# Fitting a helical minibinder to a sigma factor domain

A phenylalanine projecting from a target helix was the landmark of this site, with side chains from two binder helices gathered around it. Nearby lay a leucine-rich surface and many lysines and arginines. The target was the RNA polymerase sigma factor 70 region 4 type 2 domain-containing protein from Sphingobacterium, and the binder had 71 residues in three helices.

Target sequence: MNTFDEIFFKDIFHTYYDKIFLGFYKRTNSYEIAQDLTQLTFIKFWNYRDSHDFNLSAEIQLFRKAKLIFIDWLRKQANERELMKSIKESGKINFEEIQVDLKNSLSHAVDQLPPMRKKVFLLSYIEGFSHKEIAEKLNISIRTVDGHVLKALQQLRKILALIFILQNIN

Starting binder: SIKETRFNILVAIIYVMDQMDIAENEEEFDSLFDIFEDLEDLVFSKDTDGMEEKFEAILARLREYEKKVNQ

Here is the predicted structure of the unmutated complex.
Amino acid sequence: MNTFDEIFFKDIFHTYYDKIFLGFYKRTNSYEIAQDLTQLTFIKFWNYRDSHDFNLSAEIQLFRKAKLIFIDWLRKQANERELMKSIKESGKINFEEIQVDLKNSLSHAVDQLPPMRKKVFLLSYIEGFSHKEIAEKLNISIRTVDGHVLKALQQLRKILALIFILQNIN
Amino acid sequence: SIKETRFNILVAIIYVMDQMDIAENEEEFDSLFDIFEDLEDLVFSKDTDGMEEKFEAILARLREYEKKVNQ
């Protein structure tokens, strides 16, 4: 008989924690928020275990809970973001209208990355190497490669947010 | 070139990530998230055949999303 007990939960936790965390980190650009949402996901997965369907993949059911938790977090942030939307909508800019400026700004932001972080980021996103291939090429751990890529994305989005704000000050 | 196309895909990834941060509801987030995943799968794909055409197809979906949001 399939039973959702502590042994099953621990197996799922150890198997999927990093994947859930990485998914939240890519979406929130915050280690602390990603950690909080990841922990909440597993708390909810445990608390609602009586609803678990052993005929469906545990991964699918876990990621559905993660998605719902992210949507709840996003809804709570909505009031804080209404002002920023008003500022952005005053000039109403879609991707095609901003992409050239964003591309130029991104090129400059990449140049501001620390040397090792820049190297790892370019090997990943521009040269198309997997994190495993980068780890082997640079003789560092895969975990170190993952860290550099995540920190690079975080830094680039922060720099671009500052550039966007400055461009909207007339 | 493939490197230039990857850089353009990265620009789109950054834009979509920023739009996901300000999504107002589940429908907006889900649409943007699907686009984001397809952009990431494309930029990390070892098969570069038709990469630019695949990118343009994803951009067409982003344009459709933007039309709906602006209505």
């Amino acid at each position: 008989m399939n039973t959702f007990d502590e042994i099953f939960f621990k197996d799922i936790f150890h198997t999927y924690y990093d994947k859930i965390f990485l998914g939240f980190y890519k979406r929130t650009n915050s280690y602390e928020i990603a950690q909080d949402l990841t922990q909440l996901t597993f708390i909810k997965f445990w608390n609602y275990r009586d609803s678990h369907d052993f005929n469906l993949s545990a991964e699918i059911q876990l990621f559905r809970k993660a998605k719902l938790i992210f949507i709840d977090w996003l809804r709570k942030q909505a009031n804080e973001r209404e002002l920023m939307k008003s500022i952005k909508e005053s000039g109403k800019i879609n991707f095609e209208e901003i992409q050239v400026d964003l591309k130029n700004s991104l090129s400059h932001a990449v140049d501001q990355l620390p040397p090792m972080r820049k190297k790892v980021f370019l090997l990943s996103y521009i040269e198309g190497f997997s994190h495993k291939e980068i780890a082997e090429k640079l003789n560092i751990s895969i975990r170190t490669v993952d860290g550099h890529v995540l920190k690079a994305l975080q830094q680039l989005r922060k720099i671009l947010a500052l550039i966007f704000i400055l461009q909207n000050i007339n | 070139s493939i490197k230039e196309t990857r850089f353009n895909i990265l620009v789109a990834i950054i834009y979509v990530m920023d739009q996901m941060d300000i999504a107002e509801n589940e429908e907006e987030f889900d649409s943007l998230f699907d686009i984001f995943e397809d952009l990431e799968d494309l930029v990390f794909s070892k098969d570069t055949d038709g990469m630019e055409e695949k990118f343009e197809a994803i951009l067409a979906r982003l344009r459709e999303y933007e039309k709906k949001v602006n209505q």

The structures and all the effects on binding described here came from a prediction model, not from laboratory experiments. Each mutant was compared with the parent sequence, meaning the best binder up to that point.

## 1. N8D/M17Q/D21A

All three positions lay in the binder's first helix. Asn8 hydrogen-bonded to the target's Lys103, Met17 rested against target Arg157, and Asp21 formed a salt bridge with that same arginine.

Predicted affinity rose, and this mutant became the parent sequence. Asp8 now made a salt bridge with Lys103, Gln17 hydrogen-bonded to Arg157, and the backbone of Ala21 bonded to target Arg75. The new charge pair may have helped offset the binder's lost salt bridges to Arg157, but no single mutation could be credited.

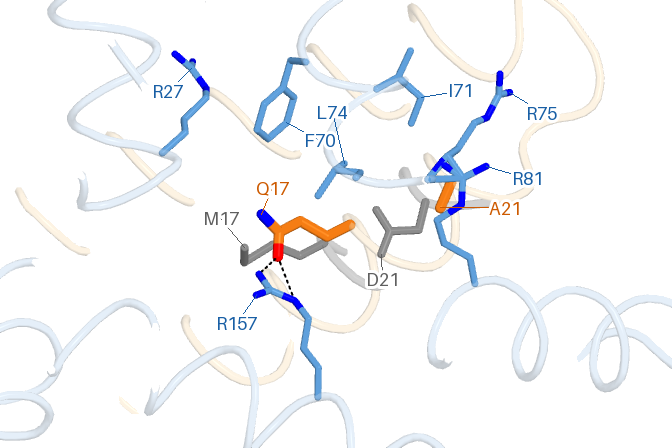
D21A and M17Q near target Leu74, Arg75, Arg81 and Arg157, with old side chains gray, new ones orange and target residues blue. Each close-up shows one of several predicted models, with close polar atoms joined by dashes; some don't hold up in repeat predictions, and the text doesn't count them.

## 2. K3Y/R6Q/F36Y

Near the binder's N-terminus, Lys3 and Arg6 both leaned on target Ile126, and Lys3 paired with target Glu127. In helix 2, Phe36 lay against the target's Arg27 and Phe70.

The mutant came out far behind in the prediction and could not be placed reliably. Losing the Lys3 salt bridge or burying a new hydroxyl at position 36 could each have contributed.

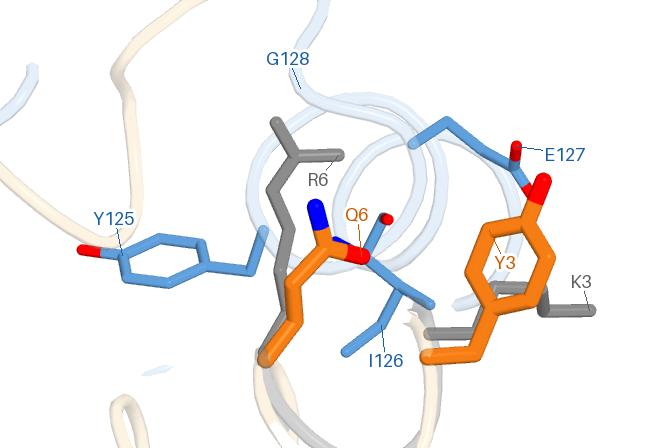
K3Y and R6Q laid onto the parent's pose beside target Tyr125, Ile126 and Glu127.

## 3. E37F/E40Y

Both glutamates, a turn apart on binder helix 2, formed salt bridges with target Arg27.

Predicted affinity fell steeply, and no dependable pose emerged. Aromatic rings can stack against arginine, but they probably could not replace two negative charges facing this basic patch.

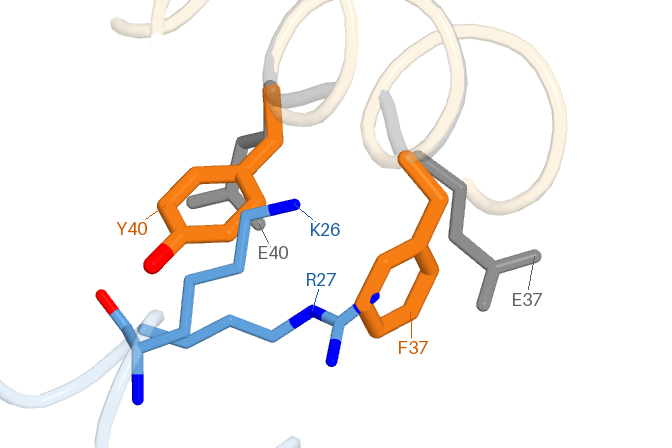
E37F and E40Y overlaid on the parent's pose near target Lys26 and Arg27.

## 4. D8Y

Binder Asp8, in helix 1, sat against target Lys103 and paired with its charge.

Tyrosine was predicted to be very harmful, leaving the binder's placement uncertain. This single mutation suggested that a small acid suited the lysine much better than a bulky neutral ring.

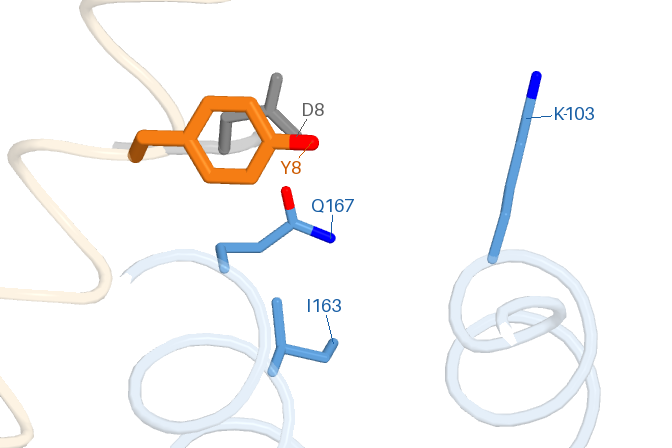
D8Y with target Lys103, Ile163 and Gln167.

## 5. A23D

Ala23, in the loop after binder helix 1, only grazed target Arg75.

Predicted affinity decreased sharply, and the complex had no trustworthy arrangement. So faint a contact did not explain the loss; perhaps another acid among the binder's neighbouring glutamates disturbed the turn.

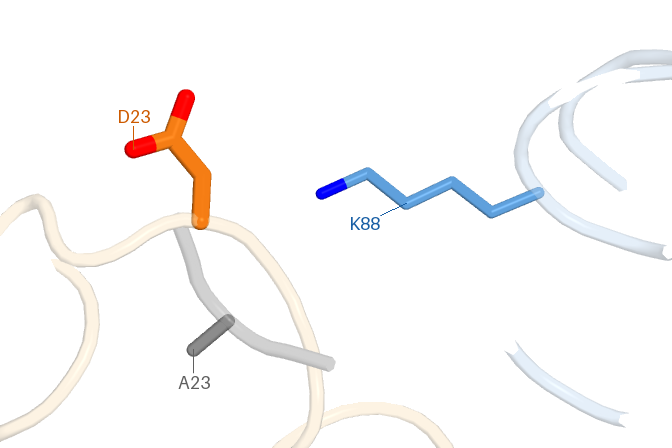
A23D laid onto the parent's pose near target Lys88.

## 6. D41W

Asp41, late in binder helix 2, made a salt bridge with target Lys26.

The mutation was predicted to be harmless but offered no gain, so it was not kept. Trp41 found no lasting partner on the target. The salt bridge was apparently dispensable, as solvent-exposed ones often are.

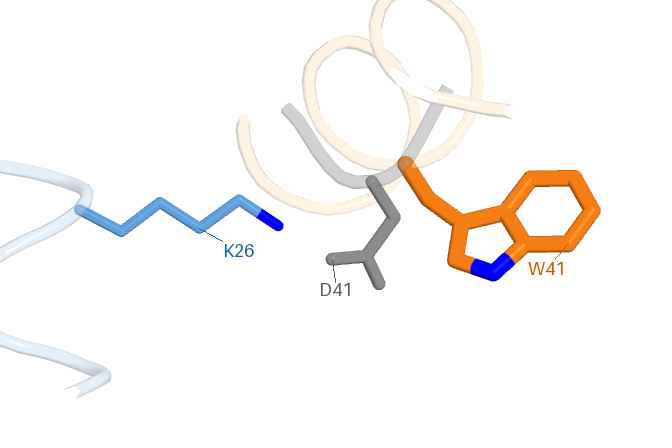
D41W beside target Lys26.

## 7. F7H/I22V/L62W

In binder helix 1, Phe7 nestled among target Lys103, Leu106, Ser107 and Ile126, while Ile22 met target Met84, Lys85 and Lys88. Leu62, in helix 3, touched the landmark phenylalanine, Phe95.

This mutant finished far behind in the prediction, without a credible pose. Three hydrophobic contacts had been made more polar, smaller and bulkier, respectively, and any of these changes might have spoiled the fit.

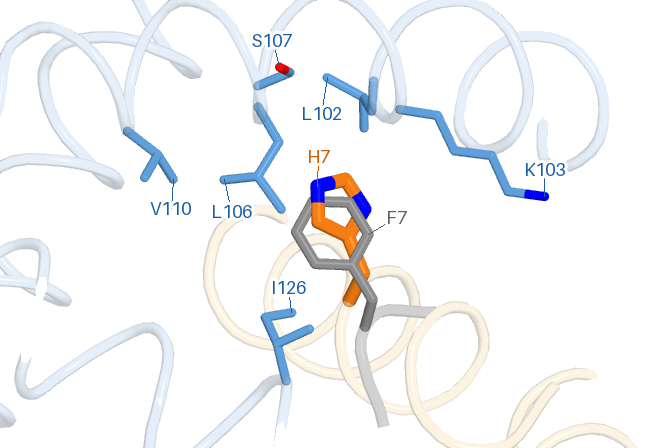
F7H among target Lys103, Leu106, Ser107 and Ile126.

## 8. Q19D

Gln19, toward the end of binder helix 1, had no consistent contact with the target.

Predicted affinity fell, even though Asp19 gained a salt bridge with target Lys88. Binder Glu24 also came close to the like-charged target Glu89. That repulsion, or aspartate's poor helix propensity, may have outweighed the new pair.

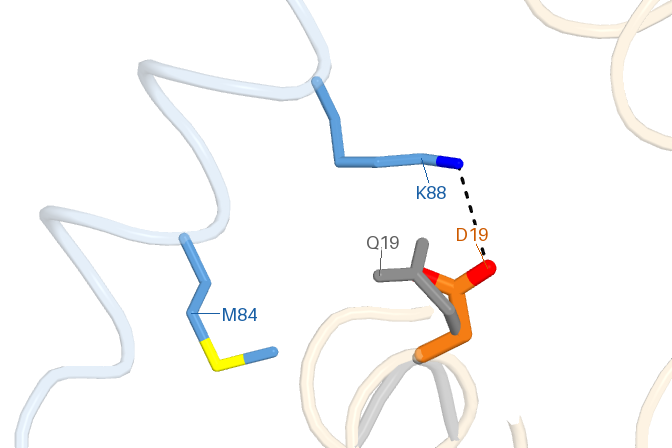
Q19D near target Met84 and Lys88.

## 9. D34Y

Asp34, midway along binder helix 2, likewise lacked a regular partner on the target.

The mutation was predicted to be strongly harmful, and the binder's position became unreliable. The contacts gave no explanation, although the acid may have contributed longer-range attraction to the basic target surface.

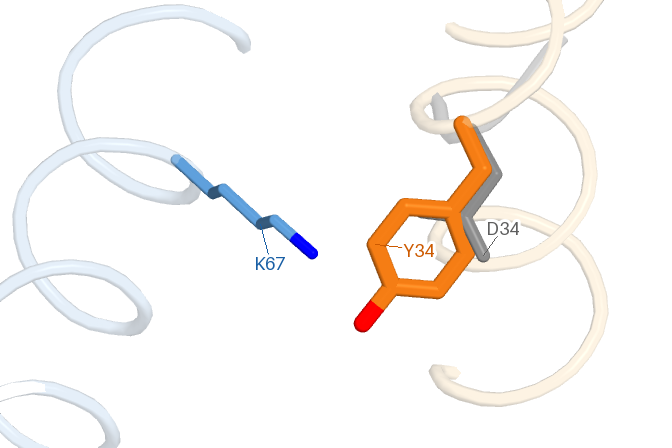
D34Y overlaid on the parent's pose near target Lys67.

## 10. D18E

Asp18, in binder helix 1, had lost its salt bridge to target Arg157 in the first mutant and now just brushed target Met84.

Glutamate came out ahead in the prediction and was carried into the new parent sequence. Glu18 restored the salt bridge and lay against both Arg157 and target Leu160, while binder Ile14 gained contact with target Leu156. One extra methylene seemed to supply the reach the carboxylate needed, along with a little nonpolar surface.

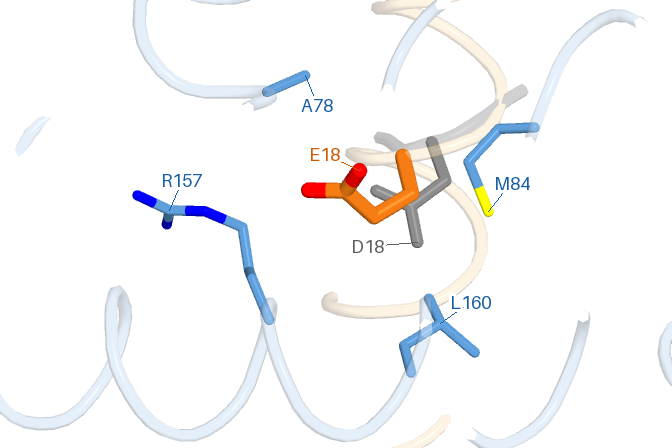
D18E with target Met84, Arg157 and Leu160.

## 11. R6A/R63K

Binder Arg6 rested on target Ile126. Arg63, in binder helix 3, lay along target Glu96 and formed a salt bridge with it.

Predicted affinity decreased. Ala6 scarcely reached target Tyr125 and Ile126, and Lys63 kept the salt bridge but not the close packing. Binder Glu18 also lost its pairing with target Arg157. Reduced surface contact was a plausible cause, though the two mutations were not separated.

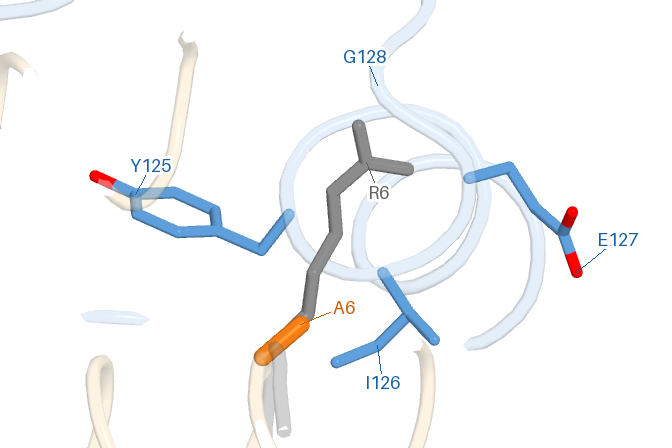
R6A beside target Tyr125, Ile126 and Glu127.

## 12. F29Y

Phe29, early in binder helix 2, sat against target Ile71.

The added hydroxyl was predicted to be harmful. Locally, Tyr29 looked well placed, touching target Leu68, Ile71 and Arg75 and hydrogen-bonding to the arginine. Elsewhere, however, the bridge from binder Glu18 to target Arg157 disappeared, as did the contact of binder Ile22 with target Lys85. Accommodating tyrosine may have pulled helix 1 from its better position.

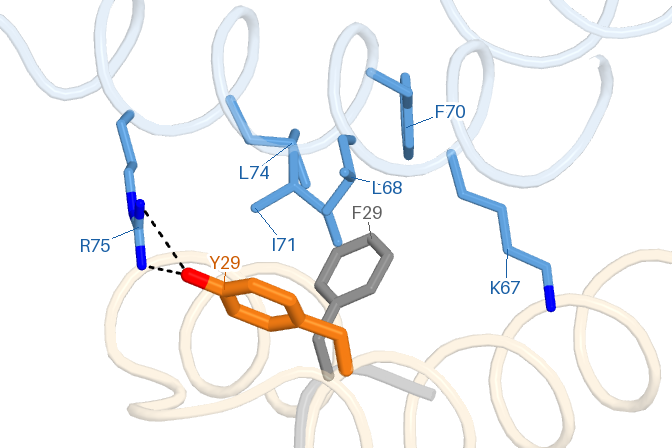
F29Y with target Leu68, Ile71 and Arg75.

## 13. L10F/Q17M

In binder helix 1, Leu10 contacted target Phe121 and Tyr125. Gln17 touched target Leu74 and hydrogen-bonded to target Arg157.

Predicted affinity increased, and both mutations passed into the parent sequence. Phe10 kept the two aromatic partners and also reached target Leu153 and Leu156, while Met17 lay against Arg157. Fuller occupation of the hydrophobic pocket was the appealing explanation, but Phe10 was not tested alone. Position 17 had now changed in both directions within improved mutants, leaving its preference open.

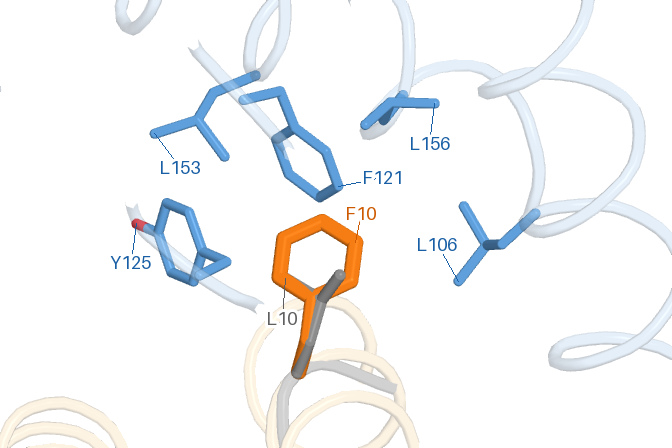
L10F among target Phe121, Tyr125, Leu153 and Leu156.

## 14. F33K

Phe33, in binder helix 2, was lodged among the target's Arg27, Lys67 and Phe70.

Predicted affinity fell a long way, and the binder shifted on the target. Lys33 touched only target Leu68, and binder Met20 left target Leu74. The ring had probably suited both Phe70 and the long stems of the basic residues, whereas lysine put a positive charge between two others.

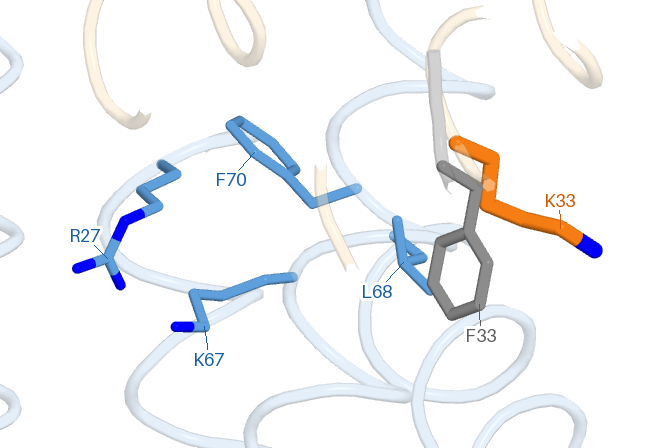
F33K with target Arg27, Lys67, Leu68 and Phe70.

## 15. F29Y/E40D

On binder helix 2, Phe29 still contacted target Ile71, while Glu40 now only skimmed target Lys26 and Arg27.

The pair came out far behind in the prediction. Tyr29 hardly met target Phe70, Asp40 made only marginal contacts, and binder Met20 and Ala21 both lost target Leu74. Tyrosine had already fared poorly alone and again seemed to unsettle helix 1, but the share owed to Asp40 was unclear.

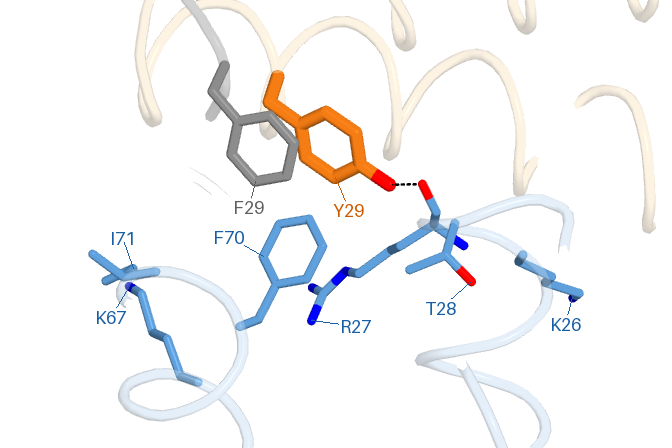
F29Y near target Lys67, Phe70 and Ile71.

## 16. F10L/A21D/D30E

Binder Phe10 occupied the pocket of target Phe121, Tyr125, Leu153 and Leu156. Ala21 sat against target Leu74 and Arg75, its backbone bonded to Arg75 and Arg81. Asp30, in helix 2, paired with target Lys67.

Together the mutations were predicted to be very harmful. Leu10 no longer reached Leu153 or Leu156, Asp21 traded the alanine's contacts for a salt bridge with target Arg157, and Glu30 had no stable partner. This fitted the earlier gains with Phe10 and Ala21, without showing which loss mattered most.

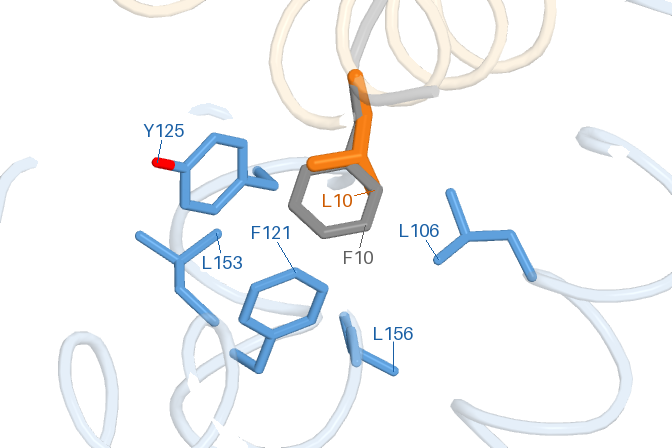
F10L among target Leu106, Phe121, Tyr125, Leu153 and Leu156.

## 17. D8Q/E18D

These two acids on binder helix 1 formed salt bridges, Asp8 with target Lys103 and Glu18 with target Arg157. Glu18 also touched target Leu160.

Predicted affinity decreased greatly. Gln8 made only glancing contact with Lys103, and Asp18 kept Leu160 but lost Arg157. Removing one charge and shortening the other probably weakened both anchors, in line with the earlier single mutations at these positions.

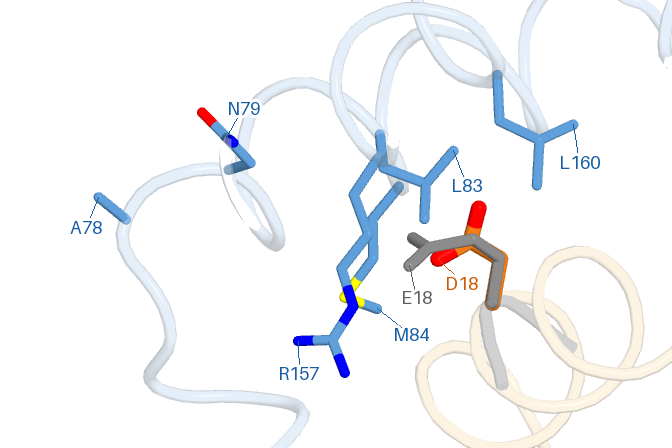
E18D with target Met84, Arg157 and Leu160.

## What the target wanted

The best design was mutant 13, which had a confidently modelled interface and came out far ahead of the starting binder in the prediction. It carried N8D/L10F/D18E/D21A, with position 17 back at methionine.

Final binder: SIKETRFDIFVAIIYVMEQMAIAENEEEFDSLFDIFEDLEDLVFSKDTDGMEEKFEAILARLREYEKKVNQ

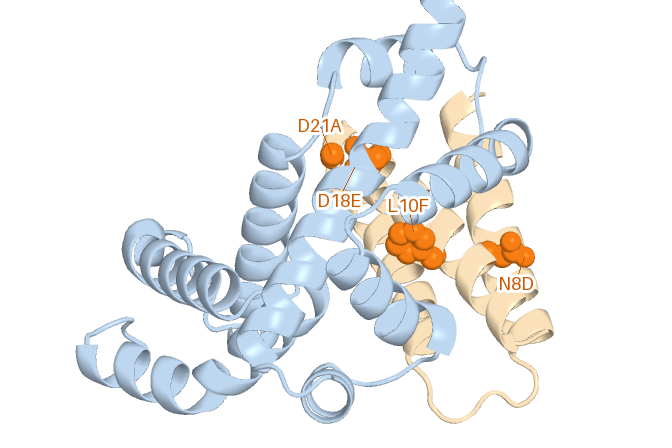
The final complex, with the target pale blue, the binder pale orange and side chains that differ from the start as orange spheres.

The predictions favored a hydrophobic face on binder helix 1, with Phe7 and Val11 against target Leu106 and Phe10 in the pocket beside target Phe121 and Tyr125. Target Phe95 was enclosed by binder Val11, Ala12, Tyr15, Leu59 and Leu62, although that cluster was little tested. On helix 2, they favored phenylalanine at 33, against target Arg27, Lys67 and Phe70, and at 29, against target Ile71.

Around this core, the models preferred acids of the right length: aspartate at 8 for target Lys103 and glutamate at 18 for target Arg157. Evidence from combined mutations also supported a small alanine at 21 and acidic partners for target Arg27.

The changes to avoid, by these predictions, were a positive charge at 33, tyrosine at 8, 29 or 34, and aspartate at 19 or 23. A salt bridge alone was a poor guide to predicted affinity, since the one at 41 could be spared and the one added at 19 came with a loss.